Scientist: The target is a HesB/YadR/YfhF-family protein from Actinomycetes: MLTISESAAEVIKLVLVGGDSSEGSGLRIAPAGDGLQASIASAPEATDQVVEASGIRVFLEEQVAQLLDDKTLDAERDANGELALAVRD

The starting binder is a nanobody, numbered sequentially along its chain: QVQLVESGGGLVRTGGSLRLSCAASGSISSLYDAKWYRQAPGLQREWIATILNNVNKRYASSVEGRFTGSRENEETVYLYLNNLEPEDTAVYYCEVTELLTRRSYWGQGTQVTVSS

A model of the two together, with the target as the first chain:
Amino acid sequence: MLTISESAAEVIKLVLVGGDSSEGSGLRIAPAGDGLQASIASAPEATDQVVEASGIRVFLEEQVAQLLDDKTLDAERDANGELALAVRD
Amino acid sequence: QVQLVESGGGLVRTGGSLRLSCAASGSISSLYDAKWYRQAPGLQREWIATILNNVNKRYASSVEGRFTGSRENEETVYLYLNNLEPEDTAVYYCEVTELLTRRSYWGQGTQVTVSS
Repeated sequence: MLTISESAAEVIKLVLVGGDSSEGSGLRIAPAGDGLQASIASAPEATDQVVEASGIRVFLEEQVAQLLDDKTLDAERDANGELALAVRD
Repeated sequence: QVQLVESGGGLVRTGGSLRLSCAASGSISSLYDAKWYRQAPGLQREWIATILNNVNKRYASSVEGRFTGSRENEETVYLYLNNLEPEDTAVYYCEVTELLTRRSYWGQGTQVTVSS
């Protein structure tokens, strides 16, 4: 199961607070081309794995849940010092 | 695959206002930050704003209080330029970076010219 760091949860909270989020919203991670793409979703899809941490929810598309098993979703700073998301071992 | 187009630049007098827009043609994840930069002739490109969403925004001290960013939808980011000064004359660029993939997209720039 994907581990969500405290820092990543804070970034996700910032994204969700600023959006037009409804109760039950979370960050959905799904395949996009050769990689992964994140979006705000109001609810998980039927086969999504739901990961909860620090008051936020992450919805993992079925194959993504397998790919990210035992990985960590973390935060790091970009060139301007702003937090961004990253997947780590 | 994704192209960004800045628009809204132009010639304006000191004290005037402009609205710049940065629009995507194609699909962009709704989770990206948008940054605005500017580059005056002979100078290095300067970061001026980061807009994650309409709540979480940061500005360079040189423009804070005068420039405001906003996101109208998942495809368009705006930068409102108020109380313009001749020193604000530059080409303005937007950069959109996807949060998870860290892939960046840049526009071609839009010219802002502030006359006395």

Where do they meet?

Colleague: The nanobody covers a target helix around Leu14 and Val15, a strand around Ala38, and an acidic stretch including Glu76, Asp78 and Glu82. All structures and binding outcomes here are computed, not measured. Each mutant is compared with the parent, the best design so far.

Scientist: Suppose we introduce Leu31Met in CDR1, where leucine contacts target Val15, Leu27 and Ala38 through Ile40. What happens to binding?

Colleague: Probably little change, so the parent stays. Methionine trades target Ser39 and Ile40 for Leu85; this hydrophobic patch seems to accept either side chain.

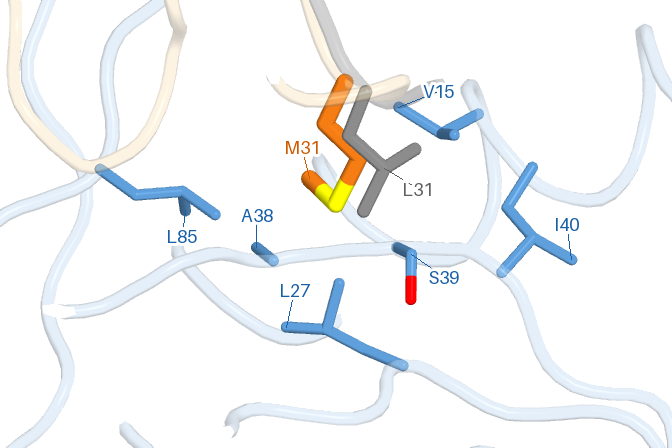
Leu31Met near target Val15, Leu27 and Ala38, with the old side chain gray, the new one orange and target residues blue. Each close-up shows one of several predicted models, with close polar atoms joined by dashes; the text counts only contacts that most of the models share.

Scientist: CDR2's Arg58 forms a salt bridge with target Glu82. Should I expect Arg58Lys to change binding?

Colleague: It should leave it intact, and arginine stays. Lysine packs less but preserves the bridge, which may be enough.

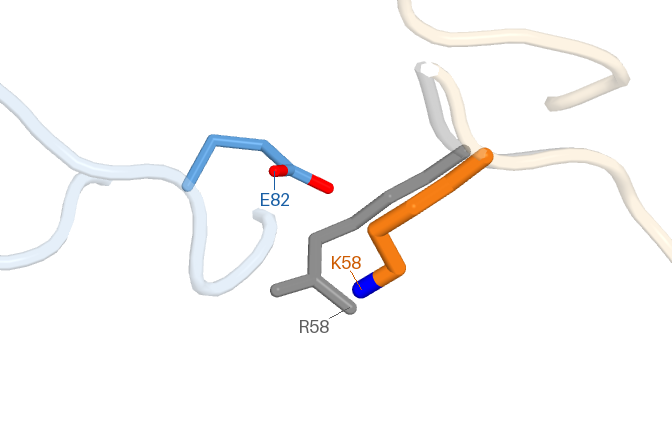
Arg58Lys beside target Glu82.

Scientist: CDR2's Leu52 only grazes target Val15. What does Leu52Pro do to affinity?

Colleague: Reduces it, by prediction, with no reliable pose. So slight a contact explains little; proline may distort the loop's backbone.

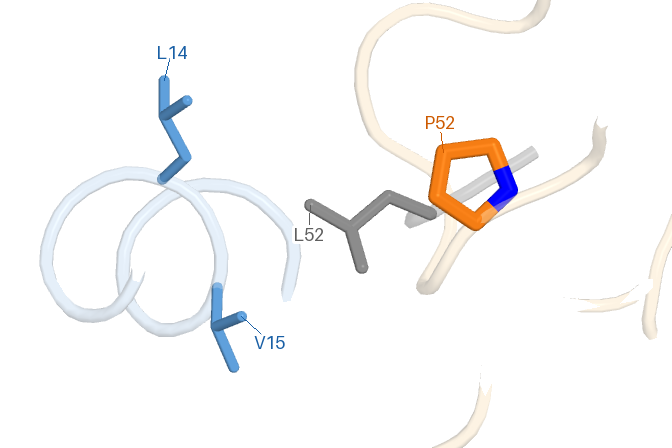
Leu52Pro near target Leu14 and Val15.

Scientist: What does Leu99Glu do to binding? That CDR3 leucine brushes target Val15 and Leu83 through Leu85.

Colleague: Predicted binding weakens greatly, and no placement is convincing. A carboxylate probably pays heavily for shedding water among these nonpolar residues.

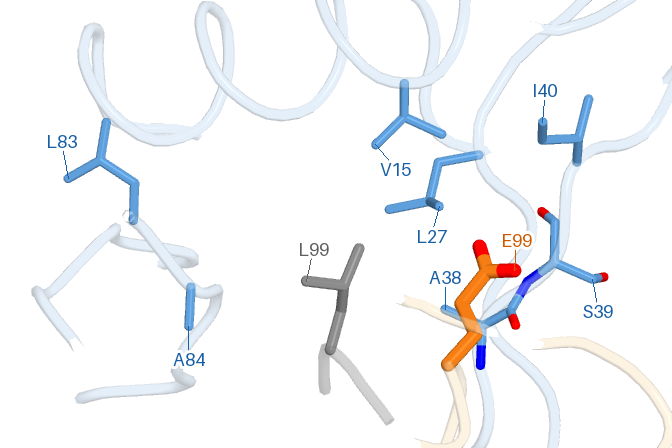
Leu99Glu laid onto the parent's pose, near target Val15, Leu83 and Ala84.

Scientist: CDR2's Asn56 hydrogen-bonds to the backbone of target Leu14. Does binding rise after Asn56Arg?

Colleague: No, it is predicted to fall, and the pose becomes uncertain. A long, positive side chain may fit poorly so near target Arg77.

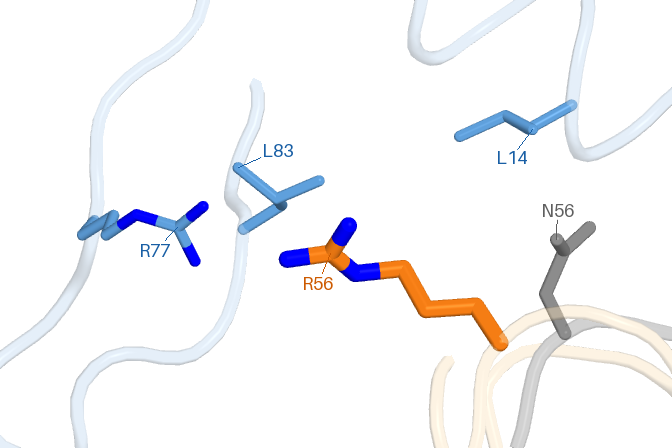
Asn56Arg with target Leu14, Arg77 and Leu83.

Scientist: CDR1's Asp33 sits near target Asp78, another negative charge. Suppose we make Asp33Tyr?

Colleague: Binding would likely improve greatly, and this becomes the parent. Tyrosine packs against target Glu82 and Leu83 and hydrogen-bonds to Leu83's backbone, while binder Lys35 and Arg58 gain hydrogen bonds to target Asn80. Relieving repulsion and adding contacts plausibly both help.

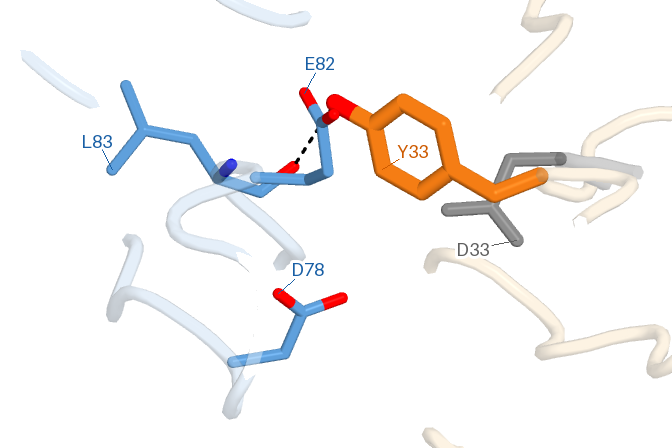
Asp33Tyr with target Asp78, Glu82 and Leu83.

Scientist: Given those contacts with target Glu82 and Leu83, should Tyr33Ile leave binding intact?

Colleague: Expect a change for the worse. Isoleucine hardly reaches target Leu83, and its side chain cannot hydrogen-bond, so removing the charge is apparently only part of tyrosine's advantage.

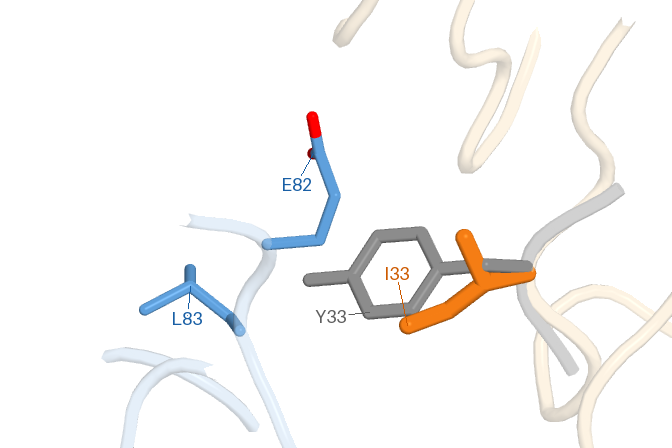
Tyr33Ile beside target Glu82 and Leu83.

Scientist: What does Leu31Ile/Tyr33Asn/Val55Gly do to affinity? On the target, the leucine touches Val15 and the Ala38 strand, the tyrosine Glu82 and Leu83, and the CDR2 valine Gly18.

Colleague: It sharply reduces predicted affinity, leaving no dependable pose. Lost packing is plausible, but no single substitution can be blamed.

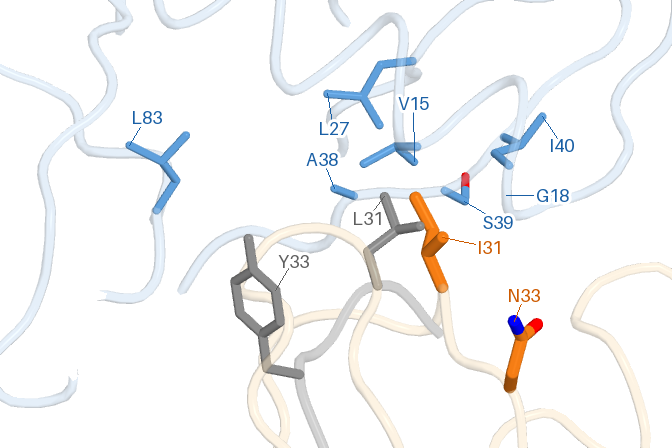
Leu31Ile and Tyr33Asn near target Val15, Ala38 and Leu83.

Scientist: And Leu31Phe/Asn53Trp/Arg58Tyr? Besides that same leucine, it replaces a CDR2 asparagine bonded to target Leu14's backbone and the arginine paired with target Glu82.

Colleague: Modelled binding weakens greatly, without a trustworthy pose. Three aromatic side chains may crowd the interface while sacrificing polar contacts, though their effects are inseparable.

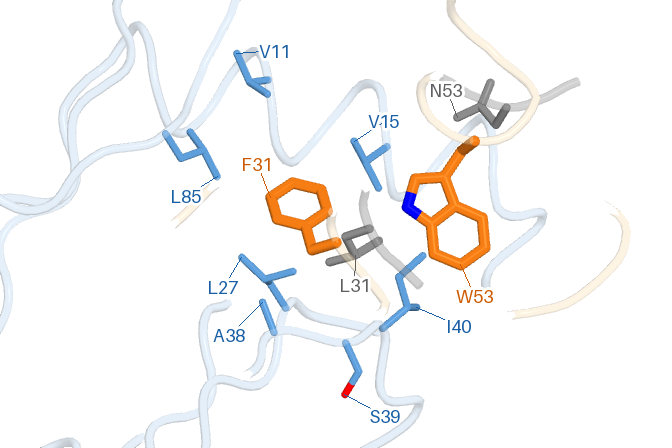
Leu31Phe and Asn53Trp near target Val15, Leu27 and Ala38.

Scientist: Binder Leu31 still rests on target Val15 and Ala38 through Ile40. Does binding rise after Leu31Met in this parent?

Colleague: No, the prediction stays flat, and leucine remains. Methionine exchanges target Ile40 for Leu27, apparently an even trade.

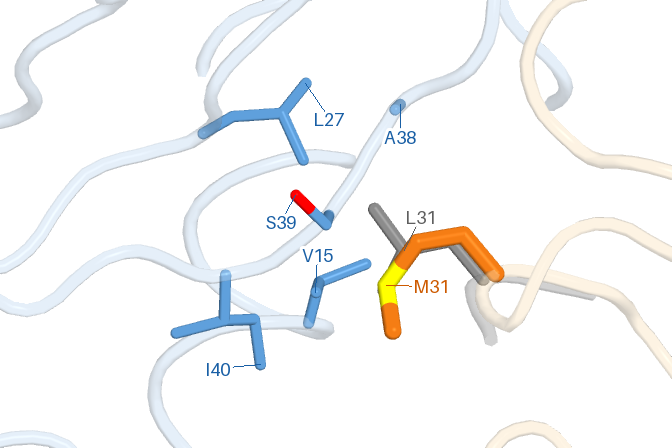
Leu31Met with target Val15, Leu27 and Ile40.

Scientist: Suppose we introduce Asn56Val, where asparagine both packs against target Leu14 and bonds to its backbone?

Colleague: Binding would probably weaken greatly. Valine holds no lasting target contact, and binder Leu52 also loses target Leu14. A short, nonpolar side chain seemingly cannot anchor this spot.

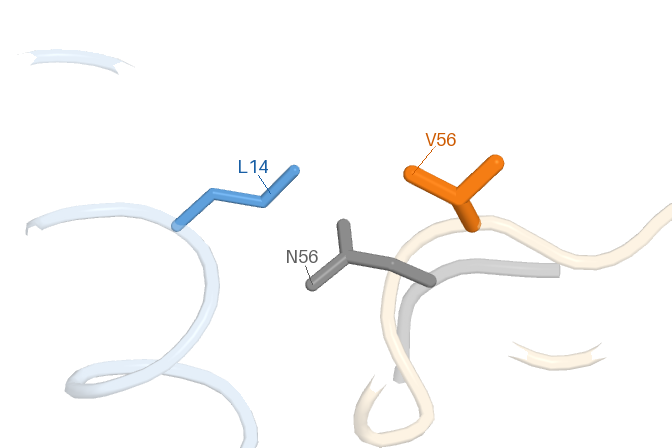
Asn56Val beside target Leu14.

Scientist: Binder Leu99 now touches target Val11 and pairs backbone to backbone with target Leu85. Should Leu99Met change binding?

Colleague: Yes, for the better in the prediction, giving a new parent. Methionine keeps the pairing and packs against target Leu83, while binder Tyr33 shifts from Leu83 to target Asp78. A flexible, nonpolar chain may settle better here.

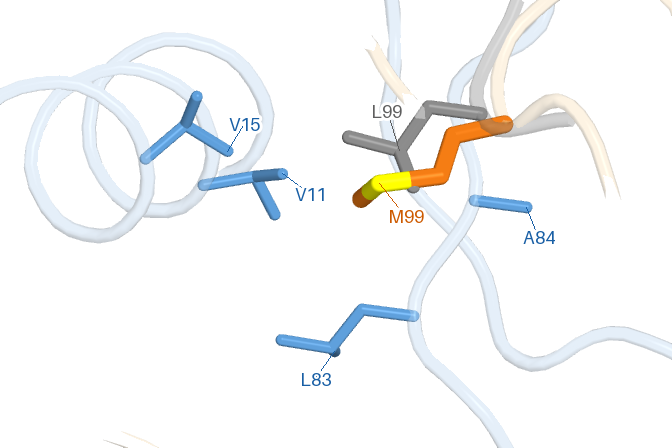
Leu99Met among target Val11, Val15, Leu83 and Ala84.

Scientist: What does Ser27Ala/Thr50Ser/Leu100Lys do to affinity? The serine and threonine skim target Gln37 and Glu82, respectively; the CDR3 leucine lies against target Ala38 and Leu85.

Colleague: Computed affinity drops steeply, and the pose is unreliable. Putting lysine's charge on a hydrophobic surface is the likeliest cause, though it isn't tested alone.

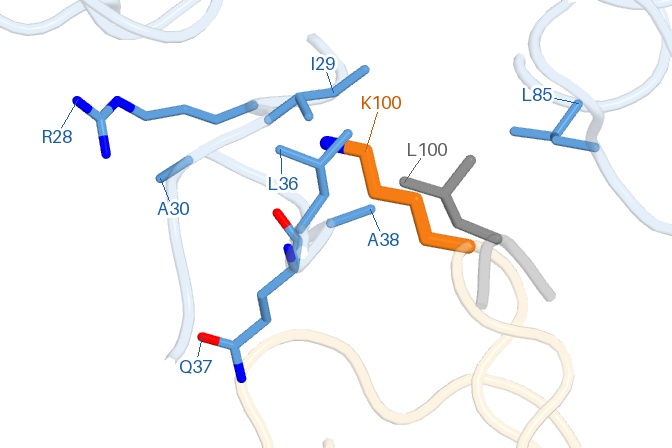
Leu100Lys laid onto the parent's pose, near target Leu36, Ala38 and Leu85.

Scientist: What does Ser30Arg/Leu31Met/Tyr33Asn do in CDR1? The serine bonds to the target backbone at Ala38 and Ile40, the leucine fills the patch around target Leu27, and the tyrosine bonds to target Asp78 and Asn80.

Colleague: It strengthens predicted binding, and all three carry forward. Arginine reaches target Gly19 and Ile40 and hydrogen-bonds to Ser21. Methionine occupies the patch, and asparagine restores the bond to target Leu83's backbone. Binder Arg58 loses its salt bridge. The wider reach may help, but the credit belongs to the combination.

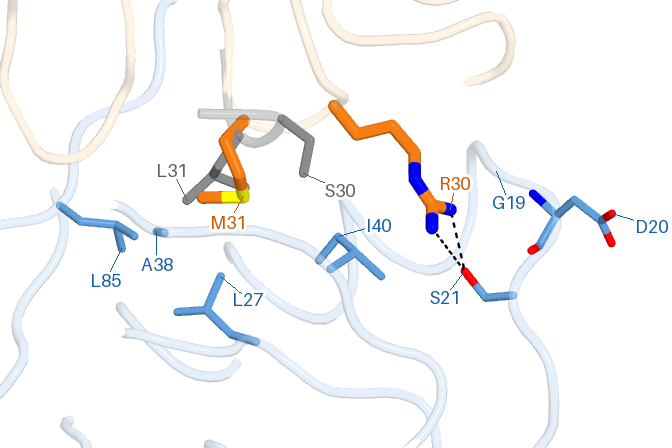
Leu31Met and Ser30Arg near target Gly19, Ser21, Leu27 and Ile40.

Scientist: Does binding rise after Arg30Gly/Lys35Arg/Leu52Tyr? The arginine has those new contacts, the lysine bridges to target Glu82, and the leucine touches target Leu83.

Colleague: No, it is predicted to fall sharply, and the pose shifts. The new arginine bridges to target Asp78 and Glu82, and tyrosine contacts target Leu14 and Glu82. But glycine offers only a backbone bond to target Ala38, and binder Met31 loses that strand. Those CDR1 losses may outweigh the gains.

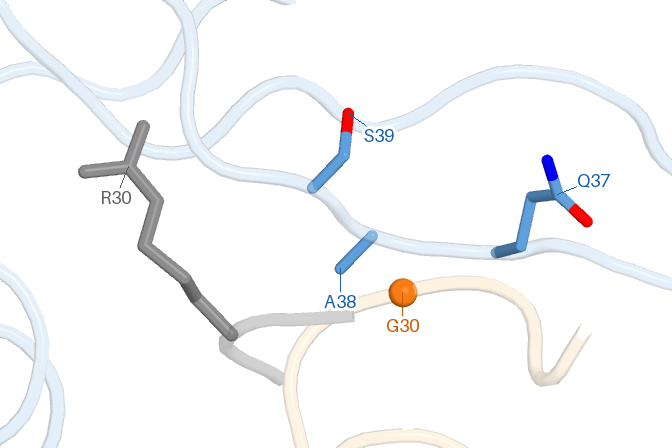
Arg30Gly near target Gln37, Ala38 and Ser39, with the parent laid onto the new pose.

Scientist: Binder Asn33 packs against target Glu82 and Leu83 and bonds to the latter's backbone. Suppose we make Asn33Leu?

Colleague: Binding would probably weaken greatly; no credible pose emerges. Leucine is similar in size but, like isoleucine, has no side-chain hydrogen-bond donor, which this position seems to need.

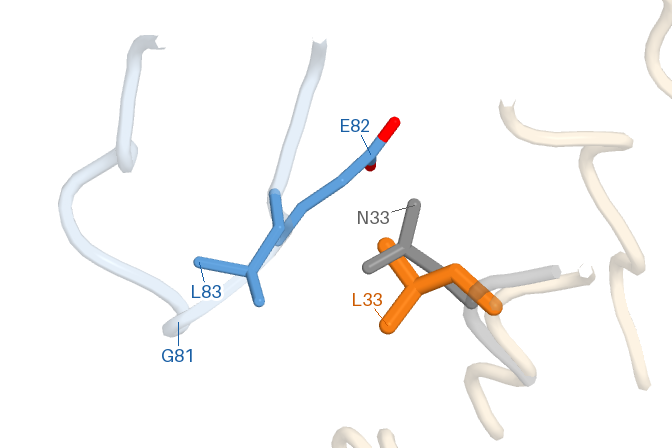
Asn33Leu laid onto the parent's pose, beside target Gly81, Glu82 and Leu83.

Scientist: Binder Asn56 now makes only glancing contact with target Leu14. Should I expect Asn56Tyr to change binding?

Colleague: Yes, the prediction improves, and tyrosine is kept. It packs against target Leu14, Gly81 and Leu83 and hydrogen-bonds to Arg77 and Gly81's backbone. It plausibly offers the reach valine lacks without arginine's charge.

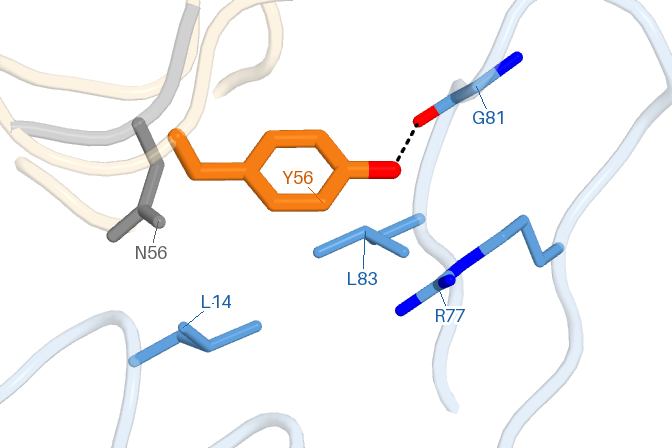
Asn56Tyr with target Leu14, Arg77, Gly81 and Leu83.

Scientist: Which design is best overall?

Colleague: That one, with a confidently modelled interface and far better predicted binding than the start. It carries Ser30Arg/Leu31Met/Tyr33Asn relative to its earlier parent; against the start, the full set is Ser30Arg/Leu31Met/Asp33Asn/Asn56Tyr/Leu99Met: QVQLVESGGGLVRTGGSLRLSCAASGSISRMYNAKWYRQAPGLQREWIATILNNVYKRYASSVEGRFTGSRENEETVYLYLNNLEPEDTAVYYCEVTEMLTRRSYWGQGTQVTVSS

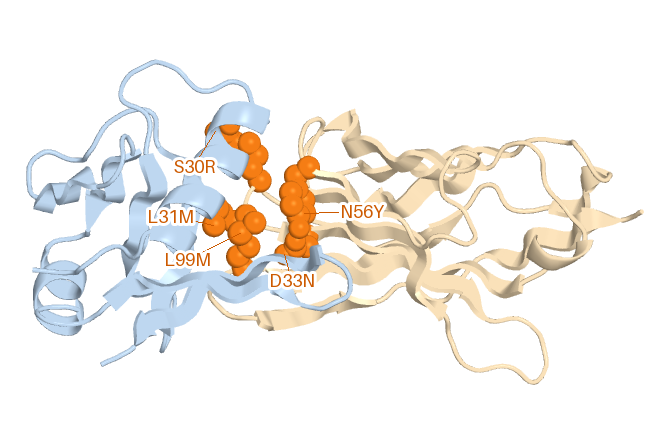
The final complex, with the target pale blue, the binder pale orange and side chains differing from the start as orange spheres.

Scientist: So what does this target want from a binder?

Colleague: The predictions favor nonpolar side chains over target Val15, Leu27, Ala38, Leu83 and Leu85: leucine or methionine at binder position 31, methionine at 99, whose backbone pairs with Leu85, and probably leucine at 100. Beside that core, they favor neutral hydrogen bonders: tyrosine or, in the right combination, asparagine at 33, and tyrosine at 56. Binder Arg30 reaches target Ser21, and binder Lys35 and Arg102 pair with target Glu82 and Glu76, though none is tested alone.

They argue against charge in the hydrophobic core, aspartate or purely aliphatic side chains at 33, arginine or valine at 56, and proline at 52.